# A helical minibinder against a bacterial DUF4326 protein

The surface this binder covers, on a bacterial DUF4326 domain-containing protein, is a short strand surrounded by loops. Exposed tryptophan and valine side chains lie near its middle, with arginines and aspartates around the rim. Every structure and binding effect described here is a computed prediction, not an experimental result.

Target sequence: MPARLQRQRRKGWTAPDGAIYVGRGSRWGNHWVAWRDTDGECWWVSCGGCHHGPFADREEAHQQAADLYRTDLTTPGPHHTRLIDPVPTPADAWKHLRGRDLMCWCRPDLPCHADILLTIANDQHPAF

Starting binder sequence: DELEDYKEFKEFLFRSLKEEVAEMTSKLSKELREKIYKKAKSYVEEFLESKKGNVKKFTPDIQEDYMPRIIVMIYLAIAEVKEELQ

The two are predicted to dock like this:
């Protein structure tokens, strides 16, 4: 079963063979950012000038960021964000990510867009 | 020392900004990457100015809490630079 992996910053760590990086900087990156407002003790999800929130905790914010990514991935454009790359489609995920472990920076215990990509890429035929 | 903590926090933010901009804009021309970096840097500078009176909040254990803020600032900078090209 393809898995979600956490990329590590430590010296000597290398990605497993065949894993695909889906974090920021790749075409698969999630432009919705979950972040903590330490002054207000709440969480937000943002992209450019667009903000969602407040959220009570980190997990809720990360879930919202993943949900927004799912919406962007599964909705035809135009998208409200100005991305470097076009938002990928479910067909892109199935074609390029099927059967592959997916790697990003997110903690394994938090919701992540990589979970969305795993599901879509390995589903046999979301309606296409 | 609070001053030393602020210096380390500032260094962390600008190093993180430089690294993240390089990764996120690697497909863009050098000119665009430099424009994006310059705008995002100004946002980081404004953020640092807003926190100037709260040095005790810059301990090493909270540095990771600010990484997503850096990324939001970079995405804002990307959007603004792309808008200027139109």
């Amino acid at each position: 079963m393809p898995a979600r992996l956490q990329r590590q910053r430590r010296k000597g760590w290398t990605a497993p063979d065949g894993a695909i990086y889906v974090g920021r900087g790749s075409r698969w990156g999630n432009h919705w950012v979950a972040w903590r407002d330490t002054d207000g003790e709440c969480w937000w999800v943002s992209c450019g000038g667009c903000h969602h929130g407040p959220f009570a905790d980190r997990e809720e914010a990360h879930q919202q960021a993943a949900d927004l990514y799912r919406t962007d991935l599964t909705t035809p454009g135009p998208h409200h964000t100005r991305l470097i790359d076009p938002v990928p489609t479910p067909a892109d995920a199935w074609k390029h990510l099927r059967g592959r472990d997916l790697m990003c920076w997110c903690r394994p215990d938090l919701p992540c867009h990589a979970d969305i990509l795993l599901t879509i890429a390995n589903d046999q035929h979301p309606a296409f | 020392d609070e001053l030393e903590d602020y210096k380390e926090f500032k260094e962390f933010l600008f190093r993180s900004l430089k690294e993240e901009v390089a990764e996120m804009t690697s497909k863009l021309s050098k000119e665009l990457r430099e424009k994006i970096y310059k705008k995002a840097k100004s946002y980081v500078e404004e953020f640092l100015e807003s926190k100037k009176g709260n040095v005790k909040k810059f301990t090493p254990d909270i540095q990771e809490d600010y990484m997503p803020r850096i990324i939001v600032m970079i995405y804002l900078a990307i959007a603004e630079v792309k808008e200027e090209l139109q």

The binder has three helices, with helix 3 lying across the strand and helix 1 facing the arginine-rich loops. Swaps are always in the binder. Each design is compared with the reference, meaning the best design so far, beginning with the starting binder.

## Design 1

Problem: What follows from E23->V + K27->A, in helix 1 and the loop after it?

Solution: The calculation is indifferent, and the reference stays. Binder E23 gives up its salt bridge to target R7, and binder K27 its bridge to target D85. Neither replacement keeps a steady contact, so these charge pairs appear dispensable here.

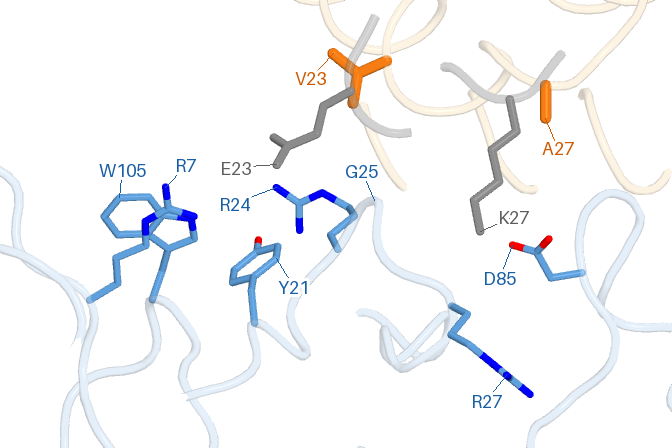
E23->V + K27->A near target R7, R24 and D85, with old side chains gray, new ones orange and target residues blue. Dashes in these pictures mark polar contacts in a single prediction; the text goes by what most predictions agree on, which may be fewer bonds.

## Design 2

Problem: How does K51->E + I78->V, in helices 2 and 3, fare?

Solution: The pair is disfavored by the calculation and dropped. In the reference, binder K51 pairs with target D39, and binder I78 rests against target I84. Glutamate facing aspartate could repel, but the variant cannot be placed reliably, so that remains an inference.

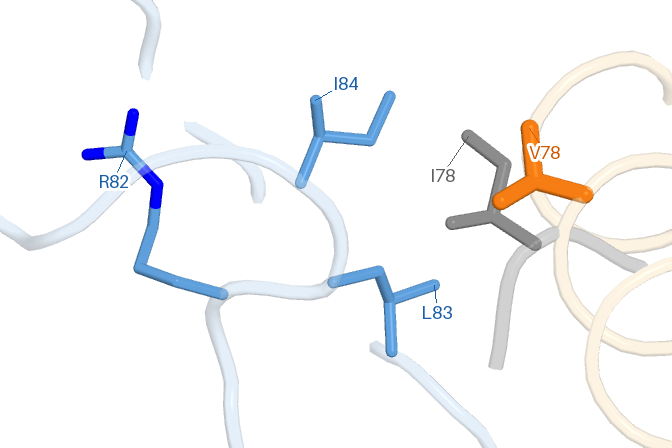
I78->V beside target R82, L83 and I84.

## Design 3

Problem: What happens with E23->Y + R69->Y, in helices 1 and 3?

Solution: The calculation disfavors it, and its placement is uncertain. Binder E23 normally pairs with target R7, while binder R69 lies against target W35, hydrogen-bonds to the R36 backbone and pairs with D37. Tyrosines cannot form salt bridges, though neither swap can be blamed alone.

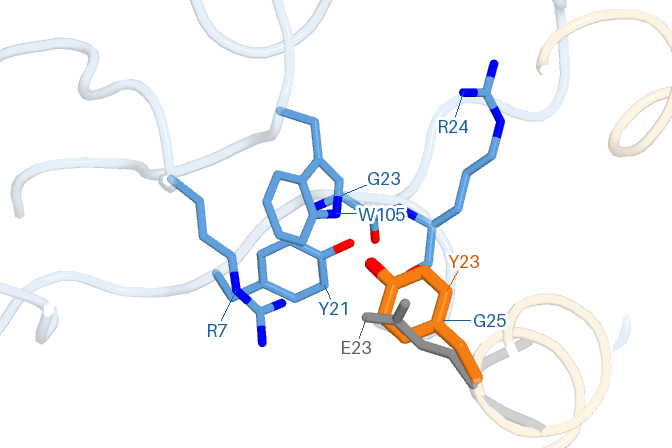
E23->Y, overlaid on the earlier design's pose, near target R7, Y21, R24 and W105.

## Design 4

Problem: Does L28->F, in the loop after helix 1, matter?

Solution: The calculation shows no preference, so leucine stays. Binder L28 touches target I84, whereas the larger phenylalanine finds no lasting partner. This peripheral contact seems to contribute little.

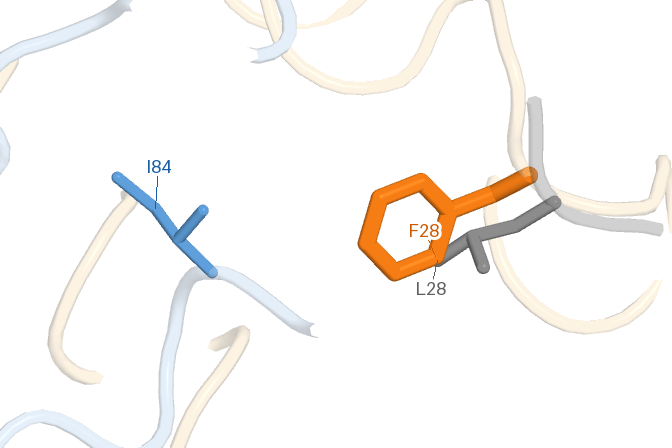
L28->F beside target I84.

## Design 5

Problem: What does Y75->L + K82->R do in helix 3?

Solution: It is disfavored, with no dependable binding geometry. In the reference, the ring of binder Y75 spans target R24, H31 and V33. Binder K82 leans on target R82 and hydrogen-bonds to the L83 backbone. Leucine may cover too little of the tyrosine's patch, but the swaps are not separated.

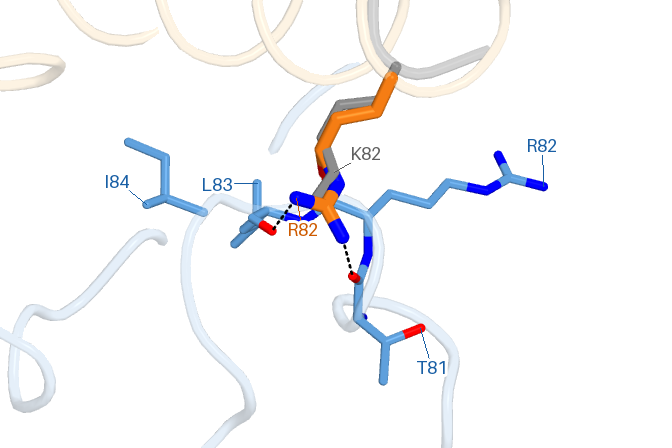
Binder K82->R near target T81, R82, L83 and I84.

## Design 6

Problem: What is the effect of Y66->F, early in helix 3?

Solution: The calculation rates it level with the reference, which stands. Removing the hydroxyl removes a hydrogen bond to target T38, which phenylalanine only grazes. That bond appears optional, perhaps because water can replace it.

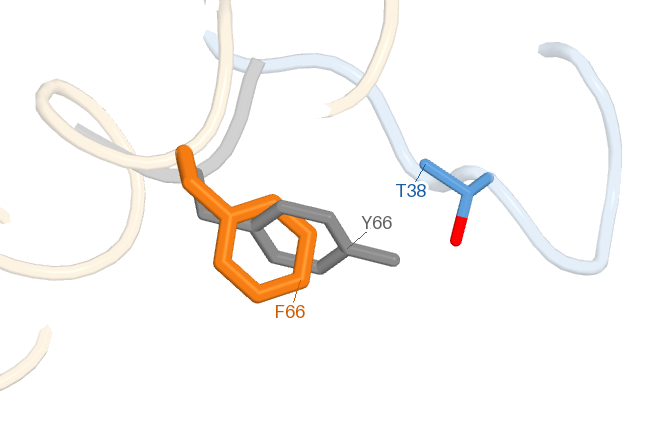
Y66->F beside target T38.

## Design 7

Problem: How does K51->R + D61->E, in helices 2 and 3, compare?

Solution: The calculation favors it, and it becomes the reference. Arginine keeps lysine's salt bridge to target D39, while neither acid at binder position 61 steadily touches the target. Binder Y75, I78 and A79 gain packing against target L83, as contacts with target R82 and I84 recede. The credit belongs to the pair.

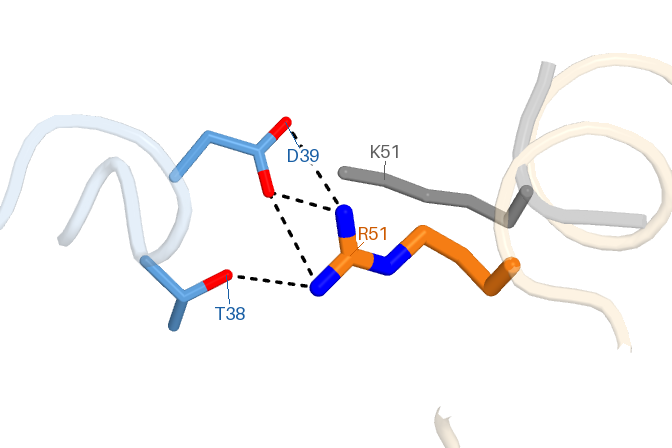
K51->R near target T38 and D39.

## Design 8

Problem: What comes of I71->Q, midway along helix 3?

Solution: It is neither favored nor disfavored, and isoleucine is kept. Glutamine preserves the packing against target R24 and V33 and adds a hydrogen bond to R24. However, binder E20 loses its salt bridge to that arginine, which may offset the gain.

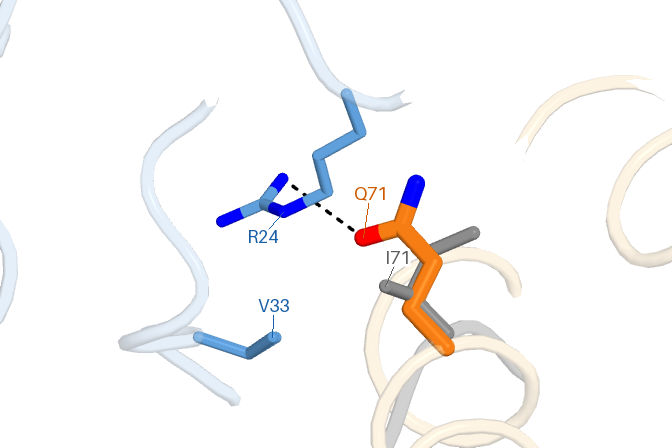
I71->Q beside target R24 and V33.

## Design 9

Problem: Where does E64->D + R69->Y, both in helix 3, lead?

Solution: The calculation strongly disfavors it and cannot settle on a pose. In the reference, binder E64 pairs with target R107, and binder R69 lies against target W35. Aspartate may fall short, and tyrosine may fit the tryptophan poorly. R69->Y also accompanies the loss in design 3, making it a suspect.

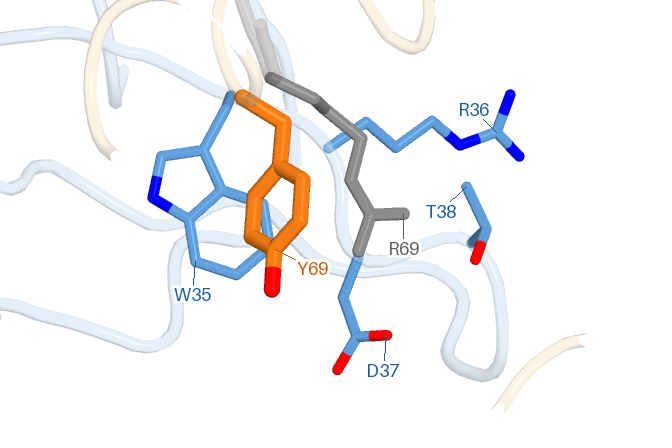
R69->Y near target W35, R36, D37 and T38.

## Design 10

Problem: How is E19->F, in helix 1, received?

Solution: This swap is disfavored by the calculation. Binder E19 only brushes target R9, and phenylalanine makes no steady contact. Such sparse contacts do not explain the loss, although an acid could attract the arginine from a distance.

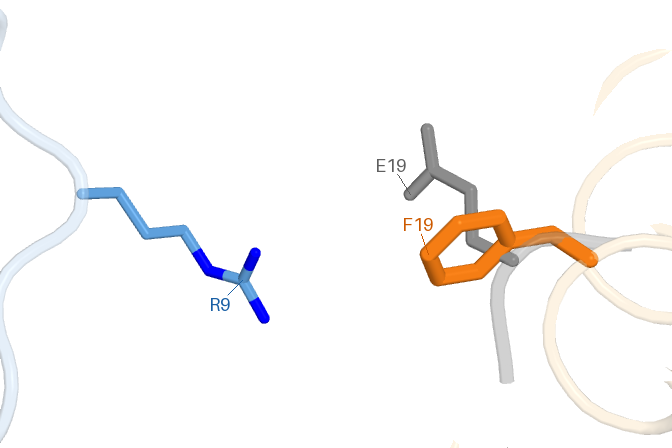
E19->F near target R9.

## Design 11

Problem: What about E19->K + Y75->W, in helices 1 and 3?

Solution: The pair is strongly disfavored, and no trustworthy pose emerges. In the reference, binder E19 is near target R9, and binder Y75 nestles against target H31, V33 and L83. Lysine could repel the arginine, and tryptophan could crowd the tyrosine's site.

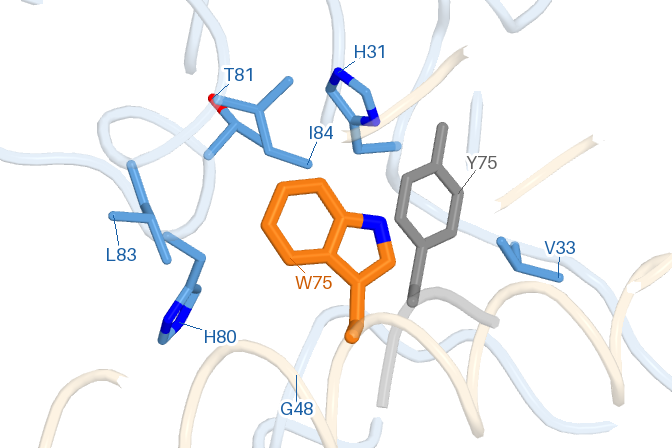
Y75->W among target H31, V33, H80 and L83.

## Design 12

Problem: What results from K27->P + E64->K, in the first loop and helix 3?

Solution: The calculation disfavors this heavily, leaving the placement unresolved. The original binder residues form salt bridges, K27 with target D85 and E64 with target R107. Design 1 tolerates losing the former, so proline's rigid backbone or the reversed charge at 64 is a likelier cause.

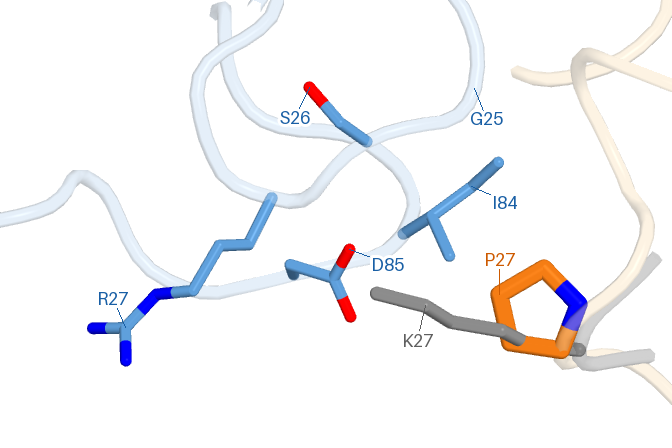
K27->P near target G25, R27, I84 and D85.

## Design 13

Problem: How does helix 3 respond to L76->F + A79->I?

Solution: The design is strongly disfavored and cannot be positioned with confidence. In the reference, binder L76 skims target G48 and G49, and binder A79 sits against target L83. Both replacements add bulk, possibly preventing the helix from lying close.

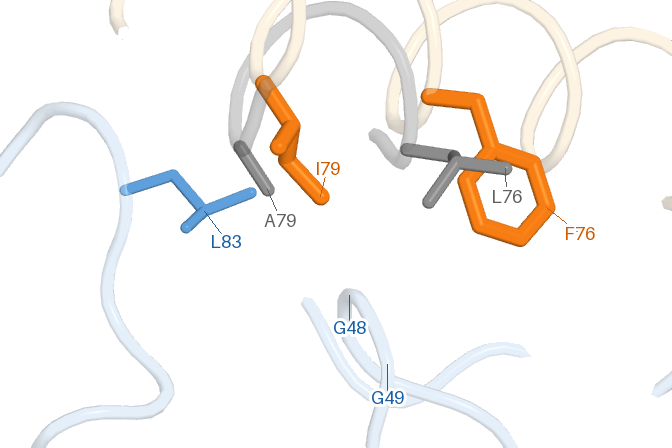
L76->F + A79->I near target G48, G49 and L83.

## Design 14

Problem: What does V55->A, in the loop between helices 2 and 3, change?

Solution: Favored by the calculation, it becomes the reference. Neither side chain steadily touches the target, so the effect is presumably indirect. Binder L28 gains contact with target L83 and I84, and binder Y75 with target T81, while helix 3 loses some packing against target L83 and I84.

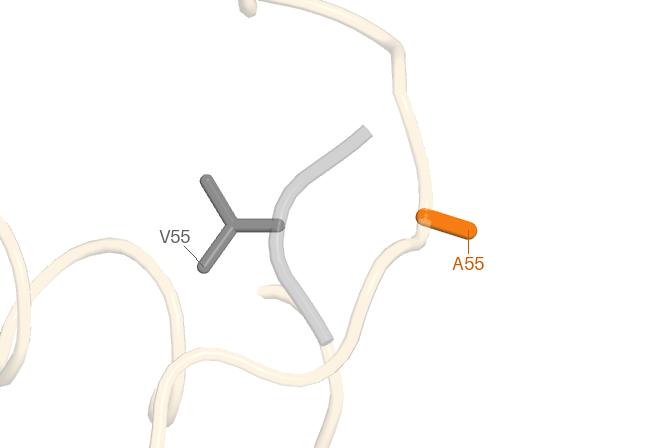
V55->A, with the old binder overlaid on the new pose and no target residue close enough to draw.

## Design 15

Problem: What does P68->A do within helix 3?

Solution: The calculation disfavors it, so proline stays. Both residues rest on target W35. Elsewhere, binder E61 and D65 gain salt bridges to target R36 and R58, respectively, while binder L28 and Y75 lose contact with target L83 and T81. The helix may shift, but the contacts give no clear cause.

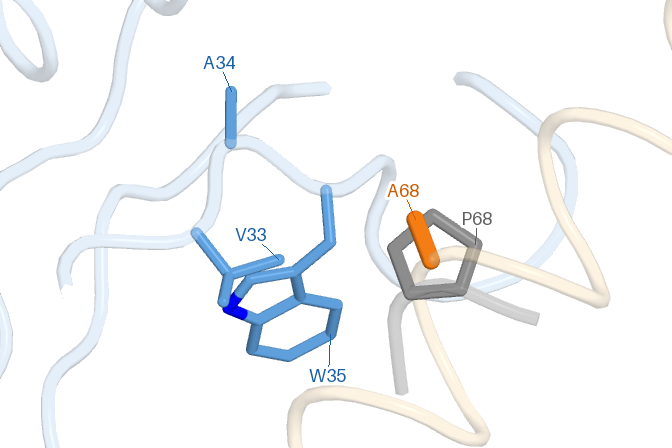
P68->A beside target V33, A34 and W35.

## Design 16

Problem: How does M67->R, also in helix 3, turn out?

Solution: It is favored and carried forward as the reference. Methionine has no steady target contact, and arginine comes close to target R9, a like charge that hardly explains the gain. The benefit may lie elsewhere: binder E23 gains hydrogen bonds to target Y21 and W105, and binder Y75 reaches target R24, although binder E20 loses its bridge to R24.

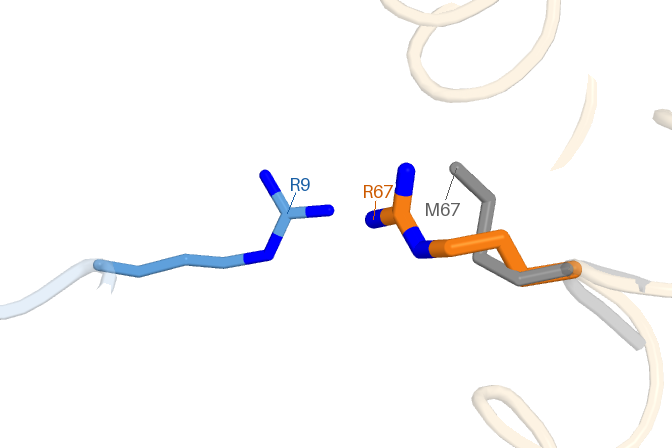
M67->R near target R9.

## Design 17

Problem: What is the verdict on R51->Q + I78->V, in helices 2 and 3?

Solution: The calculation finds a tie, leaving the reference unchanged. Glutamine gives up the salt bridge to target D39 and retains only a glancing contact. Valine touches target T81 and L83, as isoleucine does. Neither a positive charge at 51 nor the longer side chain at 78 seems essential.

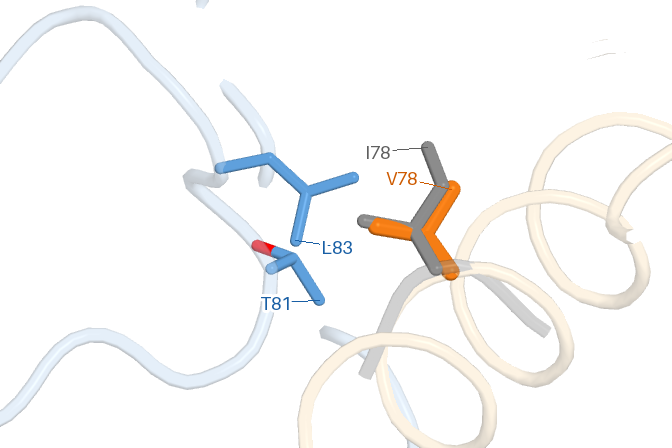
I78->V beside target T81 and L83.

## Design 18

Problem: How does K27->R + R51->Q, in the first loop and helix 2, perform?

Solution: The calculation favors the pair, making it the new reference. Binder R27 keeps the salt bridge to target D85, adds a hydrogen bond to the target's G25 backbone and packs against target R27 and I84. Binder Q51 trades the salt bridge to target D39 for a hydrogen bond, and binder E20 and E23 gain bridges to target R24. Arginine's broad tip plausibly helps, though K27->R is never tested alone.

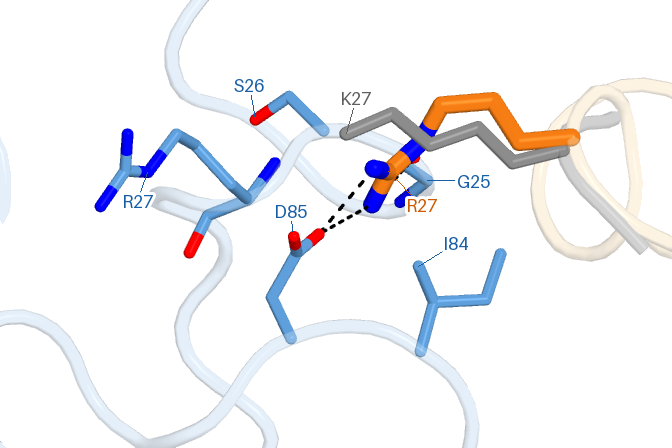
Binder K27->R near target G25, R27, I84 and D85.

## Design 19

Problem: What does P68->A do in the current reference?

Solution: This time the calculation has no preference, and proline is retained. Alanine again rests on target W35, while binder R27 loses contact with target I84. The contrast with design 15 suggests that proline's advantage depends on the surrounding sequence.

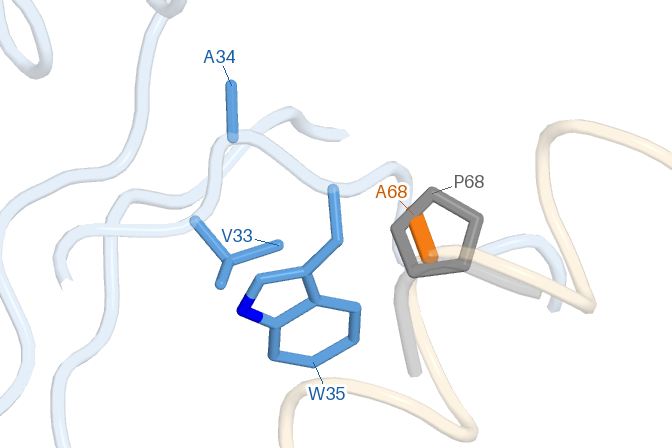
P68->A near target V33, A34 and W35.

## The overall best design

Design 18 is strongly favored over the starting binder, and its predicted interface is confident. It carries K27->R, K51->Q (by way of arginine), V55->A, D61->E and M67->R.

Final binder sequence: DELEDYKEFKEFLFRSLKEEVAEMTSRLSKELREKIYKKAKSYVEEFLESQKGNAKKFTPEIQEDYRPRIIVMIYLAIAEVKEELQ

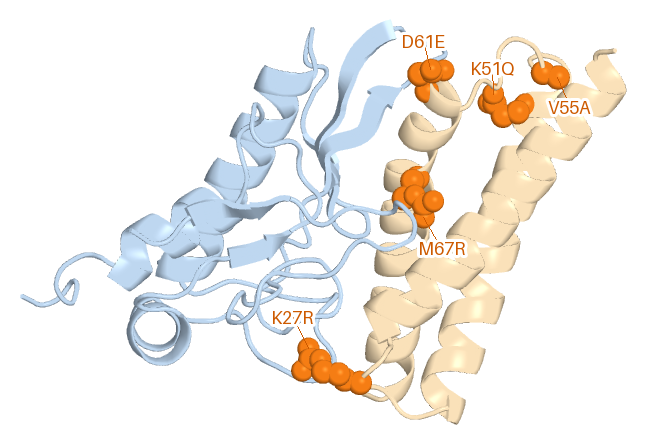
The final complex, with the target pale blue, the binder pale orange and side chains that differ from the start as orange spheres.

## What this target wants

The predictions favor a close-fitting helix 3, with binder P68, R69, I71 and V72 covering target V33 and W35. Tyrosine at binder 75 spans target H31, V33 and T81. Modest nonpolar side chains at binder 76, 78 and 79 follow the neighboring loops, and binder K82 bonds to the target backbone.

Around this core, the favored design offers acids at binder 20, 23 and 65 to target R7, R9, R24, R36 and R58. It places arginine at binder 27 against target D85 and a hydrogen-bond donor at 51 against target D39. Alanine at binder 55 and arginine at 67 are also favored, for less obvious reasons.

The predictions argue against replacing binder E19. They also disfavor designs that change E64, R69 or Y75, enlarge 76 and 79, or introduce proline at 27 or glutamate at 51. Those warnings come from paired swaps with uncertain poses, so they apply most firmly to the combinations tested.